# Side-chain swaps in a nanobody against 4-carboxymuconolactone decarboxylase

The target, 4-carboxymuconolactone decarboxylase: MENEQLQNSTIFPLGEKVKANFVGDAYLQMVFTDATPLNTAIGNVTFAPGARNNWHSHHVGQVLLVTGGKGWYQAEGQPAQALQTGDVVNIPAHVKHWHGATKDSWFVHLAMTPGETDWLEPVEDEWFNRL

The starting nanobody: QLQLVESGGGLVQAGGSLRLSCTASGRTRQMGWFRQGPGKEREFVALINVAGGTTYYADSVKGRFTISRDNAKNTLYLQMNSLKSEDTAVYYCAAIPASPSGSLGPFYWGKGTRVTVSS

Folding the sequences together gives this model.
């Protein structure tokens, strides 16, 4: 079957291609950066099939709101969990994790990230291809 | 705590079929099967979302295995056809409980059921 069309990202703008800390093609549009009163950044992140961010953790935490496509979320020490539109992922502070698209679908989510991110190693193709 | 009870494992010749079952003690958001072969790490086999019924398969089992659910019974199935020696493993049922908050919780695990595929 063909991949879902990029139209799954039309809720929020696609933005610009991400230059670092991702494997494969991903795009980011910051949609909210005002620190007051909510003190959080909100970005729209779009992943091409097979694209994913590196392992990383957040100083405060992160919430993902899935708006399109099919994806994976994995916390260190746990198996990957499947994500679909409408899913909410609440990522606690300091949990090493990654997320991204399945190998055969685009994936789109909002990310609410109220603090800094510690970027770590890439998610290797050998591991990802077993998903 | 969510509890998962598996059944259906056994010995089968290559090319044969088996059907695994798993009953959950409560409502689930996502269920699936993972397996661990001799000397190997636990690996993903198949997952199904309760809402919408979307399925996910590892490439190694696509076209041969079918995951399904009976919503009324909170029961998960894995129909395994065209079995190969490489499918020999302990198969674990896994599930994420339904949560009113909408947040993803961790997988809960069954005790596993052994599948042996002889040549």

Numbering runs sequentially along each chain, not by an antibody scheme. All structures and binding outcomes here are predicted rather than measured.

The site centres on target residues P79 to V89, a stretch of loop and strand, with W72, K103 and L131 also contributing. At the start, binder F34, F107 and W109 gather around target P79, while binder L47 and Y56 rest against target W72. Binder Q30 hydrogen-bonds to the target's A82 backbone, and binder R29 and D59 form salt bridges with target D87 and K103, respectively. Each variant is built on and compared with the incumbent, the best design so far.

1. After I96→T and F107→W, the binder shows a predicted gain in affinity over the start. Threonine lies against target Q81, as isoleucine does. Tryptophan keeps the packing on target P79 and Q81 and adds a hydrogen bond to the P79 backbone, which a phenylalanine ring cannot supply. Binder R29 also gains hydrogen bonds to target Q81 and A82. Neither swap can be credited alone, and both carry forward.

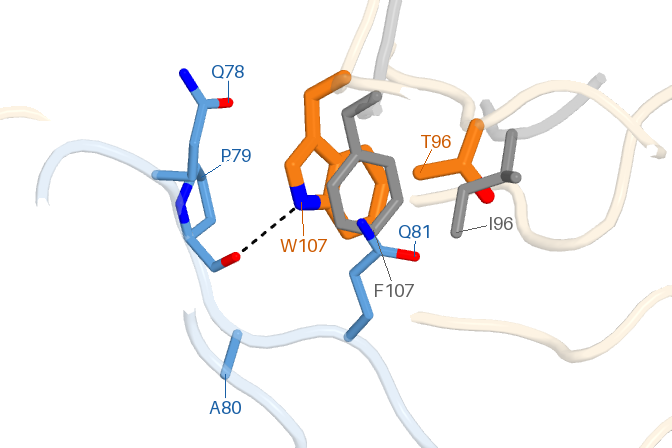
F107→W and I96→T beside target Q78 to Q81, with old side chains gray, new ones orange and target residues blue. Throughout, dashed lines are the polar contacts of just the one model drawn; some don't hold up in repeat predictions, and the text doesn't count them.

2. Per the model, N49→R probably boosts affinity. Asparagine contacts only target Q84. Arginine gives up the hydrogen bond there but packs against both Q84 and A82, bonds to the A82 backbone and forms a salt bridge with target D87. Its longer reach plausibly covers this surface better, and the swap is kept.

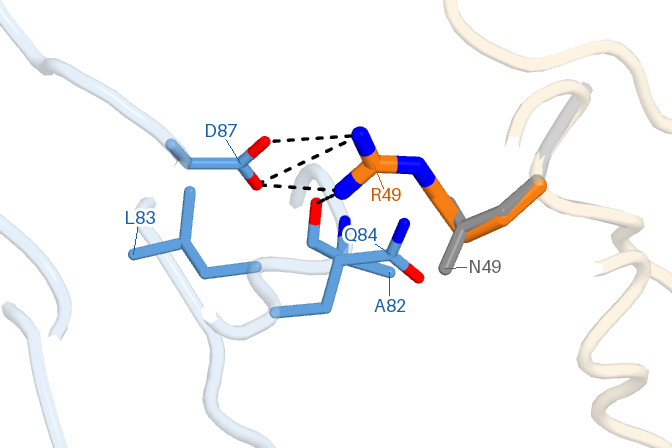
N49→R beside target A82, Q84 and D87.

3. With G102→Y, the binder is expected to hold the target about as firmly. Glycine only grazes target V88, V89 and N90, and tyrosine only grazes V88, so the ring seems to find little to do. The incumbent stays.

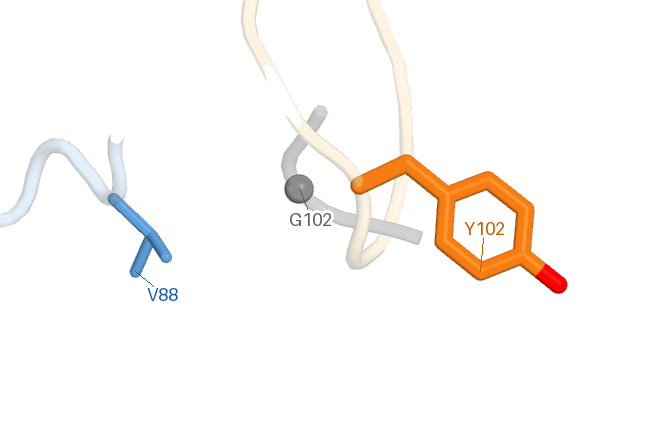
G102→Y beside target V88.

4. The variant with R29→Y and Q30→R is predicted to bind far worse than the incumbent. It has no reliable pose, so its contacts are unknown. Tyrosine cannot replace arginine's salt bridge to target D87, and arginine may not fit where glutamine meets target Q81 and A82. Either swap could be responsible.

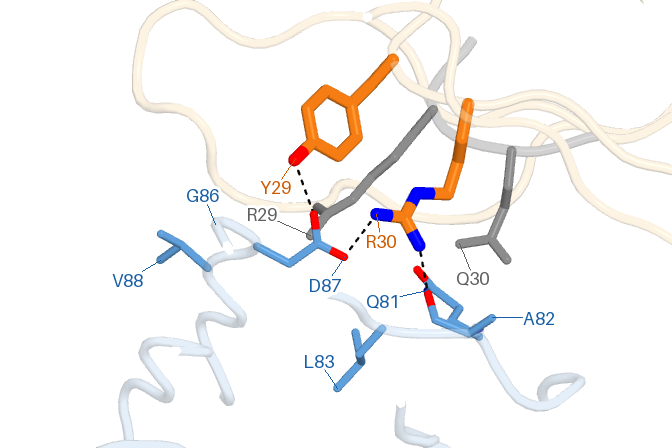
R29→Y and Q30→R near target Q81, A82 and D87.

5. After Y56→R, the binder shows a large loss in computed affinity, and the model cannot place it with confidence. Tyrosine lies against target W72 and A82, a nonpolar patch that probably suits a ring better than a flexible, charged chain.

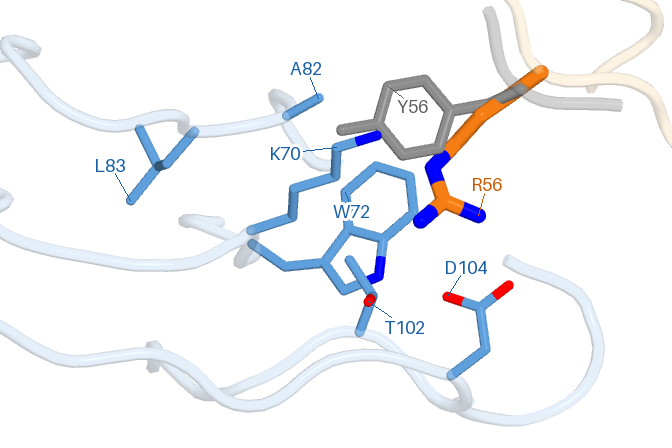
Y56→R near target K70, W72 and A82.

6. Per the model, combining R49→N with W107→Y lowers affinity. Asparagine again contacts only target Q84, giving up A82 and D87. Tyrosine still packs against target P79 and Q81, but bonds to the backbone of A80 instead of P79. Undoing variant 2 could explain the loss, leaving tyrosine's own effect uncertain.

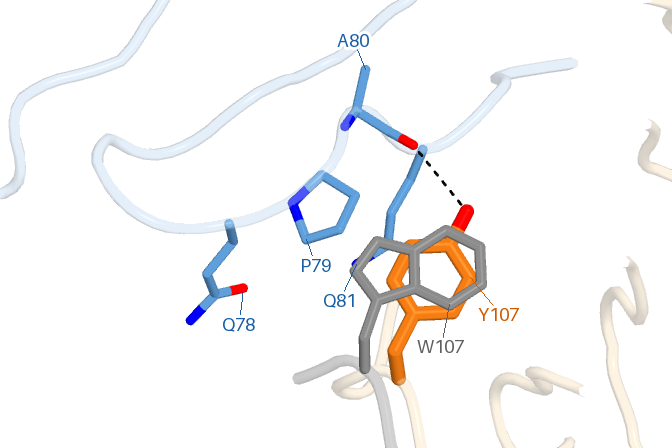
W107→Y beside target P79, A80 and Q81.

7. With L47→M and W107→L, the binder is predicted to hold the target much less firmly, and no dependable pose emerges. Leucine at 107 lacks tryptophan's broad face and its hydrogen-bond donor for target P79, while methionine may sit differently against target W72. Their effects cannot be separated.

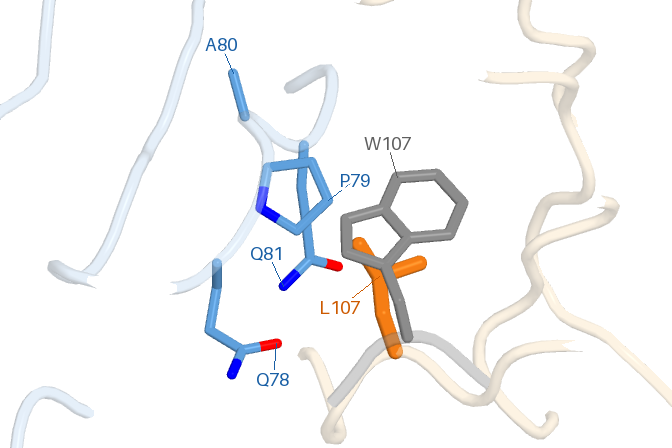
W107→L near target Q78 to Q81.

8. According to the prediction, the Q30→F variant binds far worse than the incumbent. Glutamine packs against target Q81 and hydrogen-bonds to the A82 backbone. Phenylalanine is bulkier and has no polar group, a plausible cause, though there is no trustworthy pose to inspect.

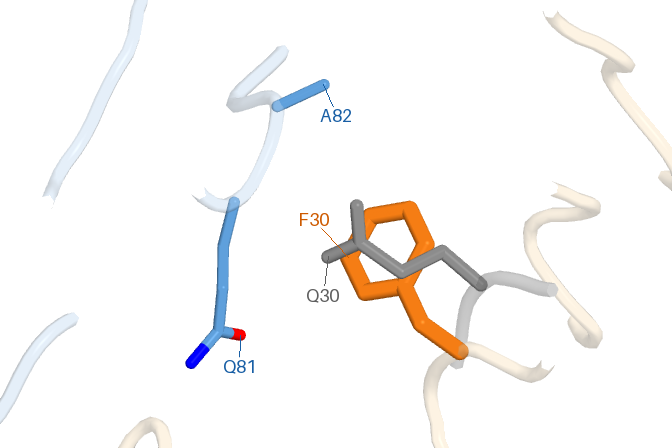
Q30→F near target Q81 and A82.

9. After S103→L, the binder shows a gain in modelled affinity. Serine merely brushes target N90, whereas leucine packs against target V88. Nearby, binder G102 gains a backbone-to-backbone hydrogen bond with V88 and binder L104 settles against target D87, although binder T96 eases off target Q81. The hydrophobic contact may help seat this loop along the target strand. This variant becomes the incumbent.

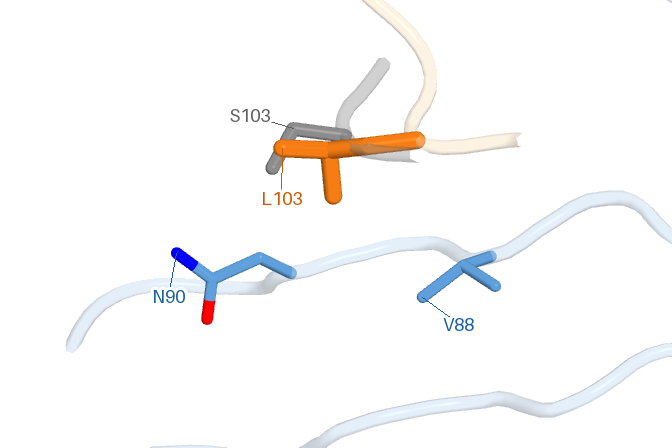
S103→L beside target V88 and N90, with the old binder laid onto the new pose.

10. Per the model, pairing A51→V with Y56→G sharply lowers affinity. Position 51 loses its backbone hydrogen bond to target Q84, and glycine has no side chain to replace tyrosine against target W72 and A82. Either loss could matter.

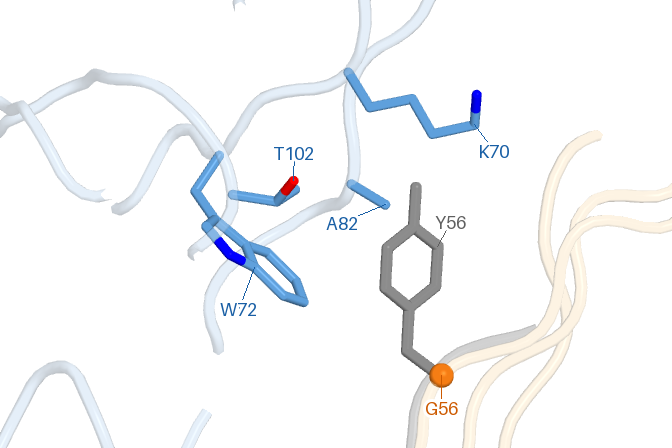
Y56→G near target K70, W72 and A82.

11. With S101→T and G102→E, the binder is expected to hold the target far less firmly. Position 101 goes from marginal contact to nothing steady. Glutamate packs against target V88, but glycine's backbone bond to that residue disappears, as does binder L103's packing on it. The swaps probably unseat the loop from the strand.

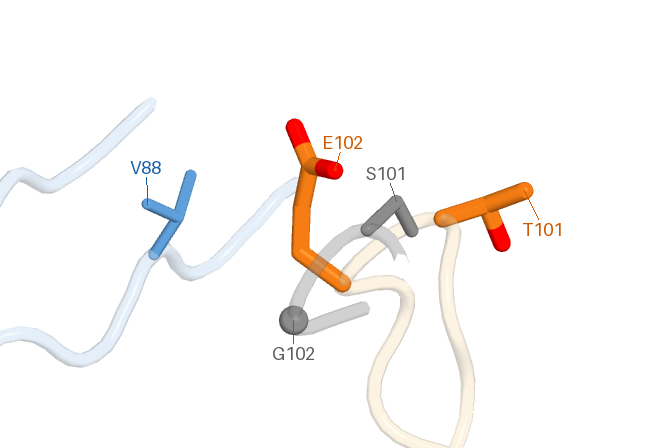
S101→T and G102→E beside target V88, with the old binder laid onto the new pose.

12. The S101→G variant is predicted to bind much like the incumbent. Both residues only skim target G86 and V88, suggesting that the hydroxyl contributes little. S101 stays.

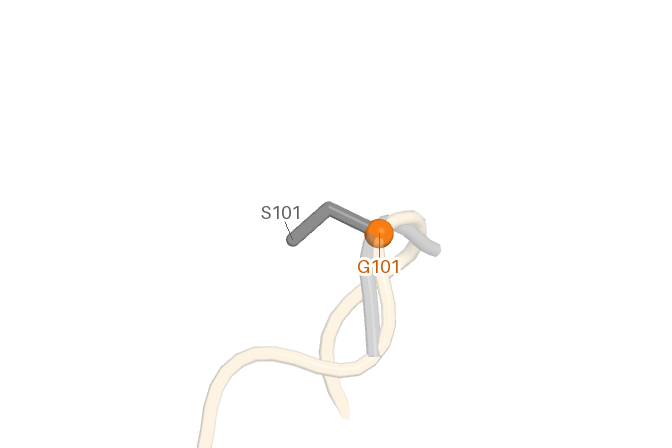
S101→G, with no target residue close enough to draw.

13. After R49→L, predicted affinity is roughly level with the incumbent's. Leucine loses the salt bridge to target D87 and the bond to the A82 backbone, yet still packs against A82 and Q84. Packing may therefore matter more than charge here, though binder R29 may also compensate by bonding to target A82. R49 stays.

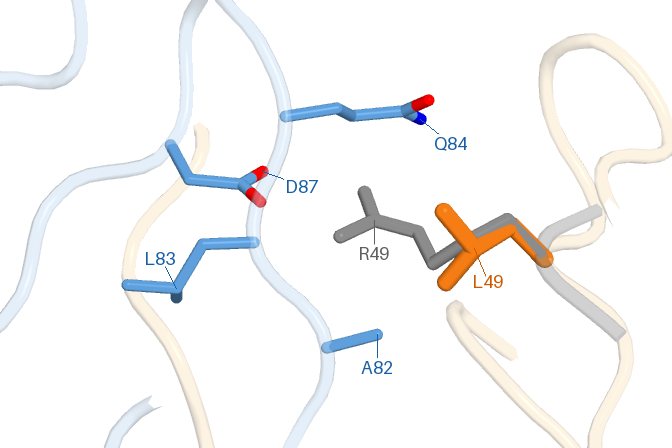
R49→L beside target A82, Q84 and D87.

14. Per the model, Q30→L together with T96→E greatly lowers affinity, leaving no credible pose. Leucine cannot reproduce glutamine's hydrogen bonds to target Q81 and A82, and glutamate brings a charge where threonine scarcely reaches Q81. The result fits a need for Q30 without isolating it.

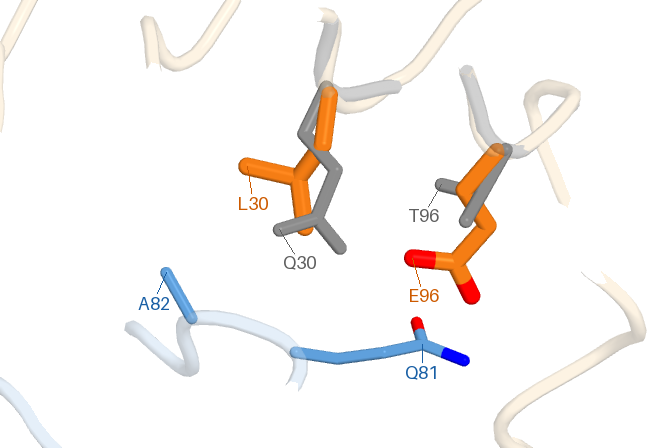
Q30→L and T96→E near target Q81 and A82, with the variant laid onto the earlier design's pose.

15. With R49→N and G105→Y, the modelled binder holds the target much less firmly. Asparagine again forfeits target A82 and D87. Position 105 keeps its backbone bond to target Q81, but binder Q30 loses its hold on that residue. Tyrosine's bulk may disturb the neighbourhood, though its share of the loss is uncertain.

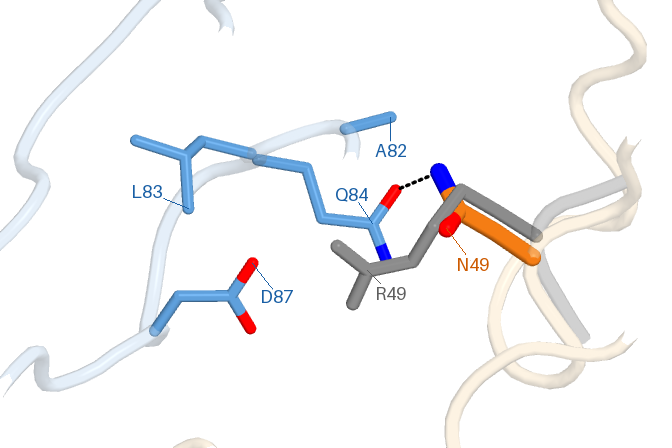
R49→N beside target A82, Q84 and D87.

16. According to the prediction, the R49→S variant binds far worse than the incumbent. Serine gives up target A82 and D87 and hardly reaches Q84. Binder A51 and D59 also lose their links to target Q84 and K103. Compared with leucine, serine seems too short to fill this space.

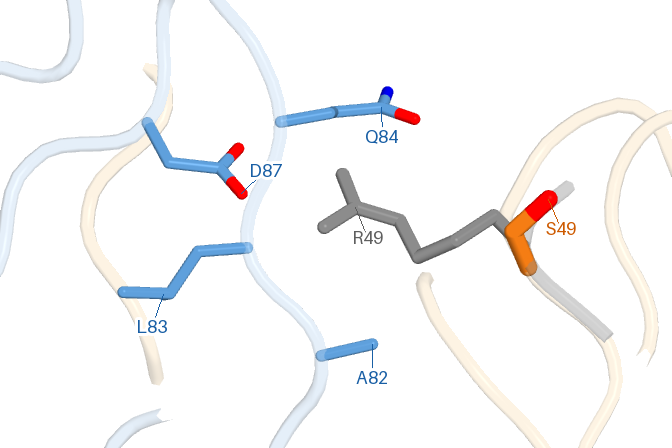
R49→S near target A82, Q84 and D87.

17. After L104→V, computed affinity is about on par with the incumbent's. Valine gives up packing against target Q81 and L83 but keeps D87 and V89, along with the backbone-to-backbone bond to V88. That appears sufficient, and the incumbent is unchanged.

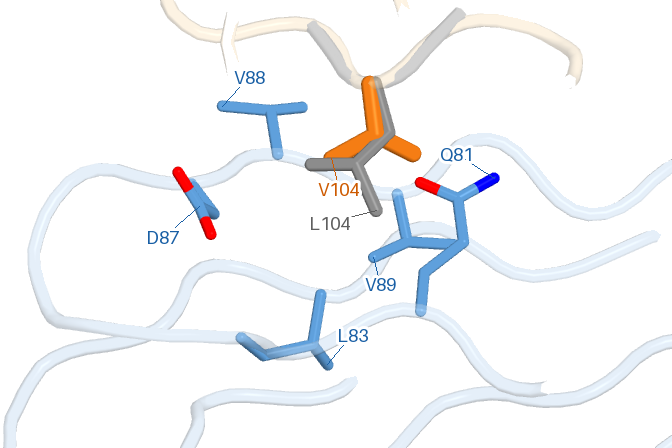
L104→V beside target D87, V88 and V89.

18. Per the model, L104→Q probably does little to alter affinity. Glutamine trades packing against target D87 and V89 for hydrogen bonds to Q81 and the A82 backbone. The backbone bond to target V88 survives again and may matter more than the side chain. L104 stays.

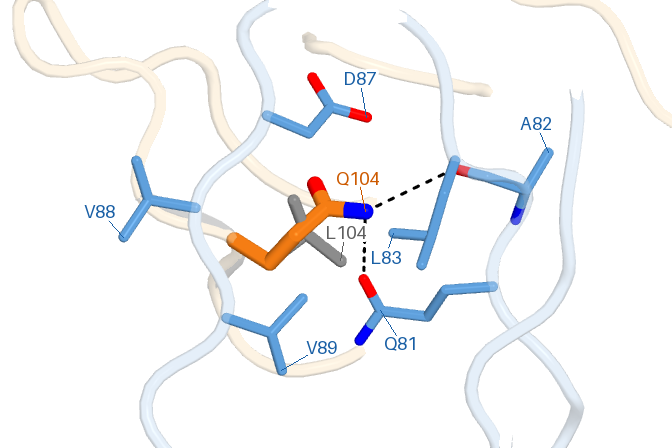
L104→Q beside target Q81, A82, L83 and V88.

The best design overall is variant 9, which carries N49→R, I96→T, S103→L and F107→W. It is predicted to bind far better than the start, with a confidently modelled interface.

Its sequence: QLQLVESGGGLVQAGGSLRLSCTASGRTRQMGWFRQGPGKEREFVALIRVAGGTTYYADSVKGRFTISRDNAKNTLYLQMNSLKSEDTAVYYCAATPASPSGLLGPWYWGKGTRVTVSS

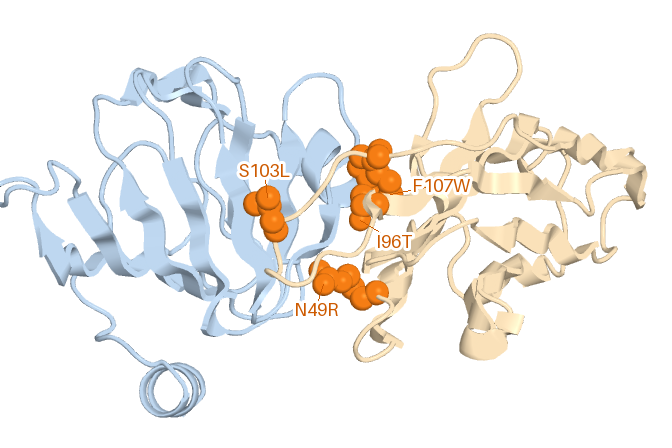
The final complex, with the target pale blue, the binder pale orange and side chains that differ from the start as orange spheres.

The predictions favor a binder that hydrogen-bonds to the target's backbone between P79 and V88 and packs against the side chains alongside. That means glutamine at binder position 30 for target Q81 and A82, and tyrosine at 56 for target W72 and A82. Binder position 49 needs enough side chain to cover target A82 and Q84, whether arginine or leucine, and leucine at 103 suits target V88. Tryptophan at 107 is favored against target P79, though its gain is seen only alongside T96.

Binder position 104 accepts leucine, valine or glutamine with its backbone pairing intact, and 101 accepts glycine. The predictions argue against phenylalanine at 30, arginine at 56, and serine or asparagine at 49. On the weaker evidence of paired swaps, they also discourage removing R29's charge, stripping the rings from 56 or 107, and loop changes that pull the binder off target V88 or Q81.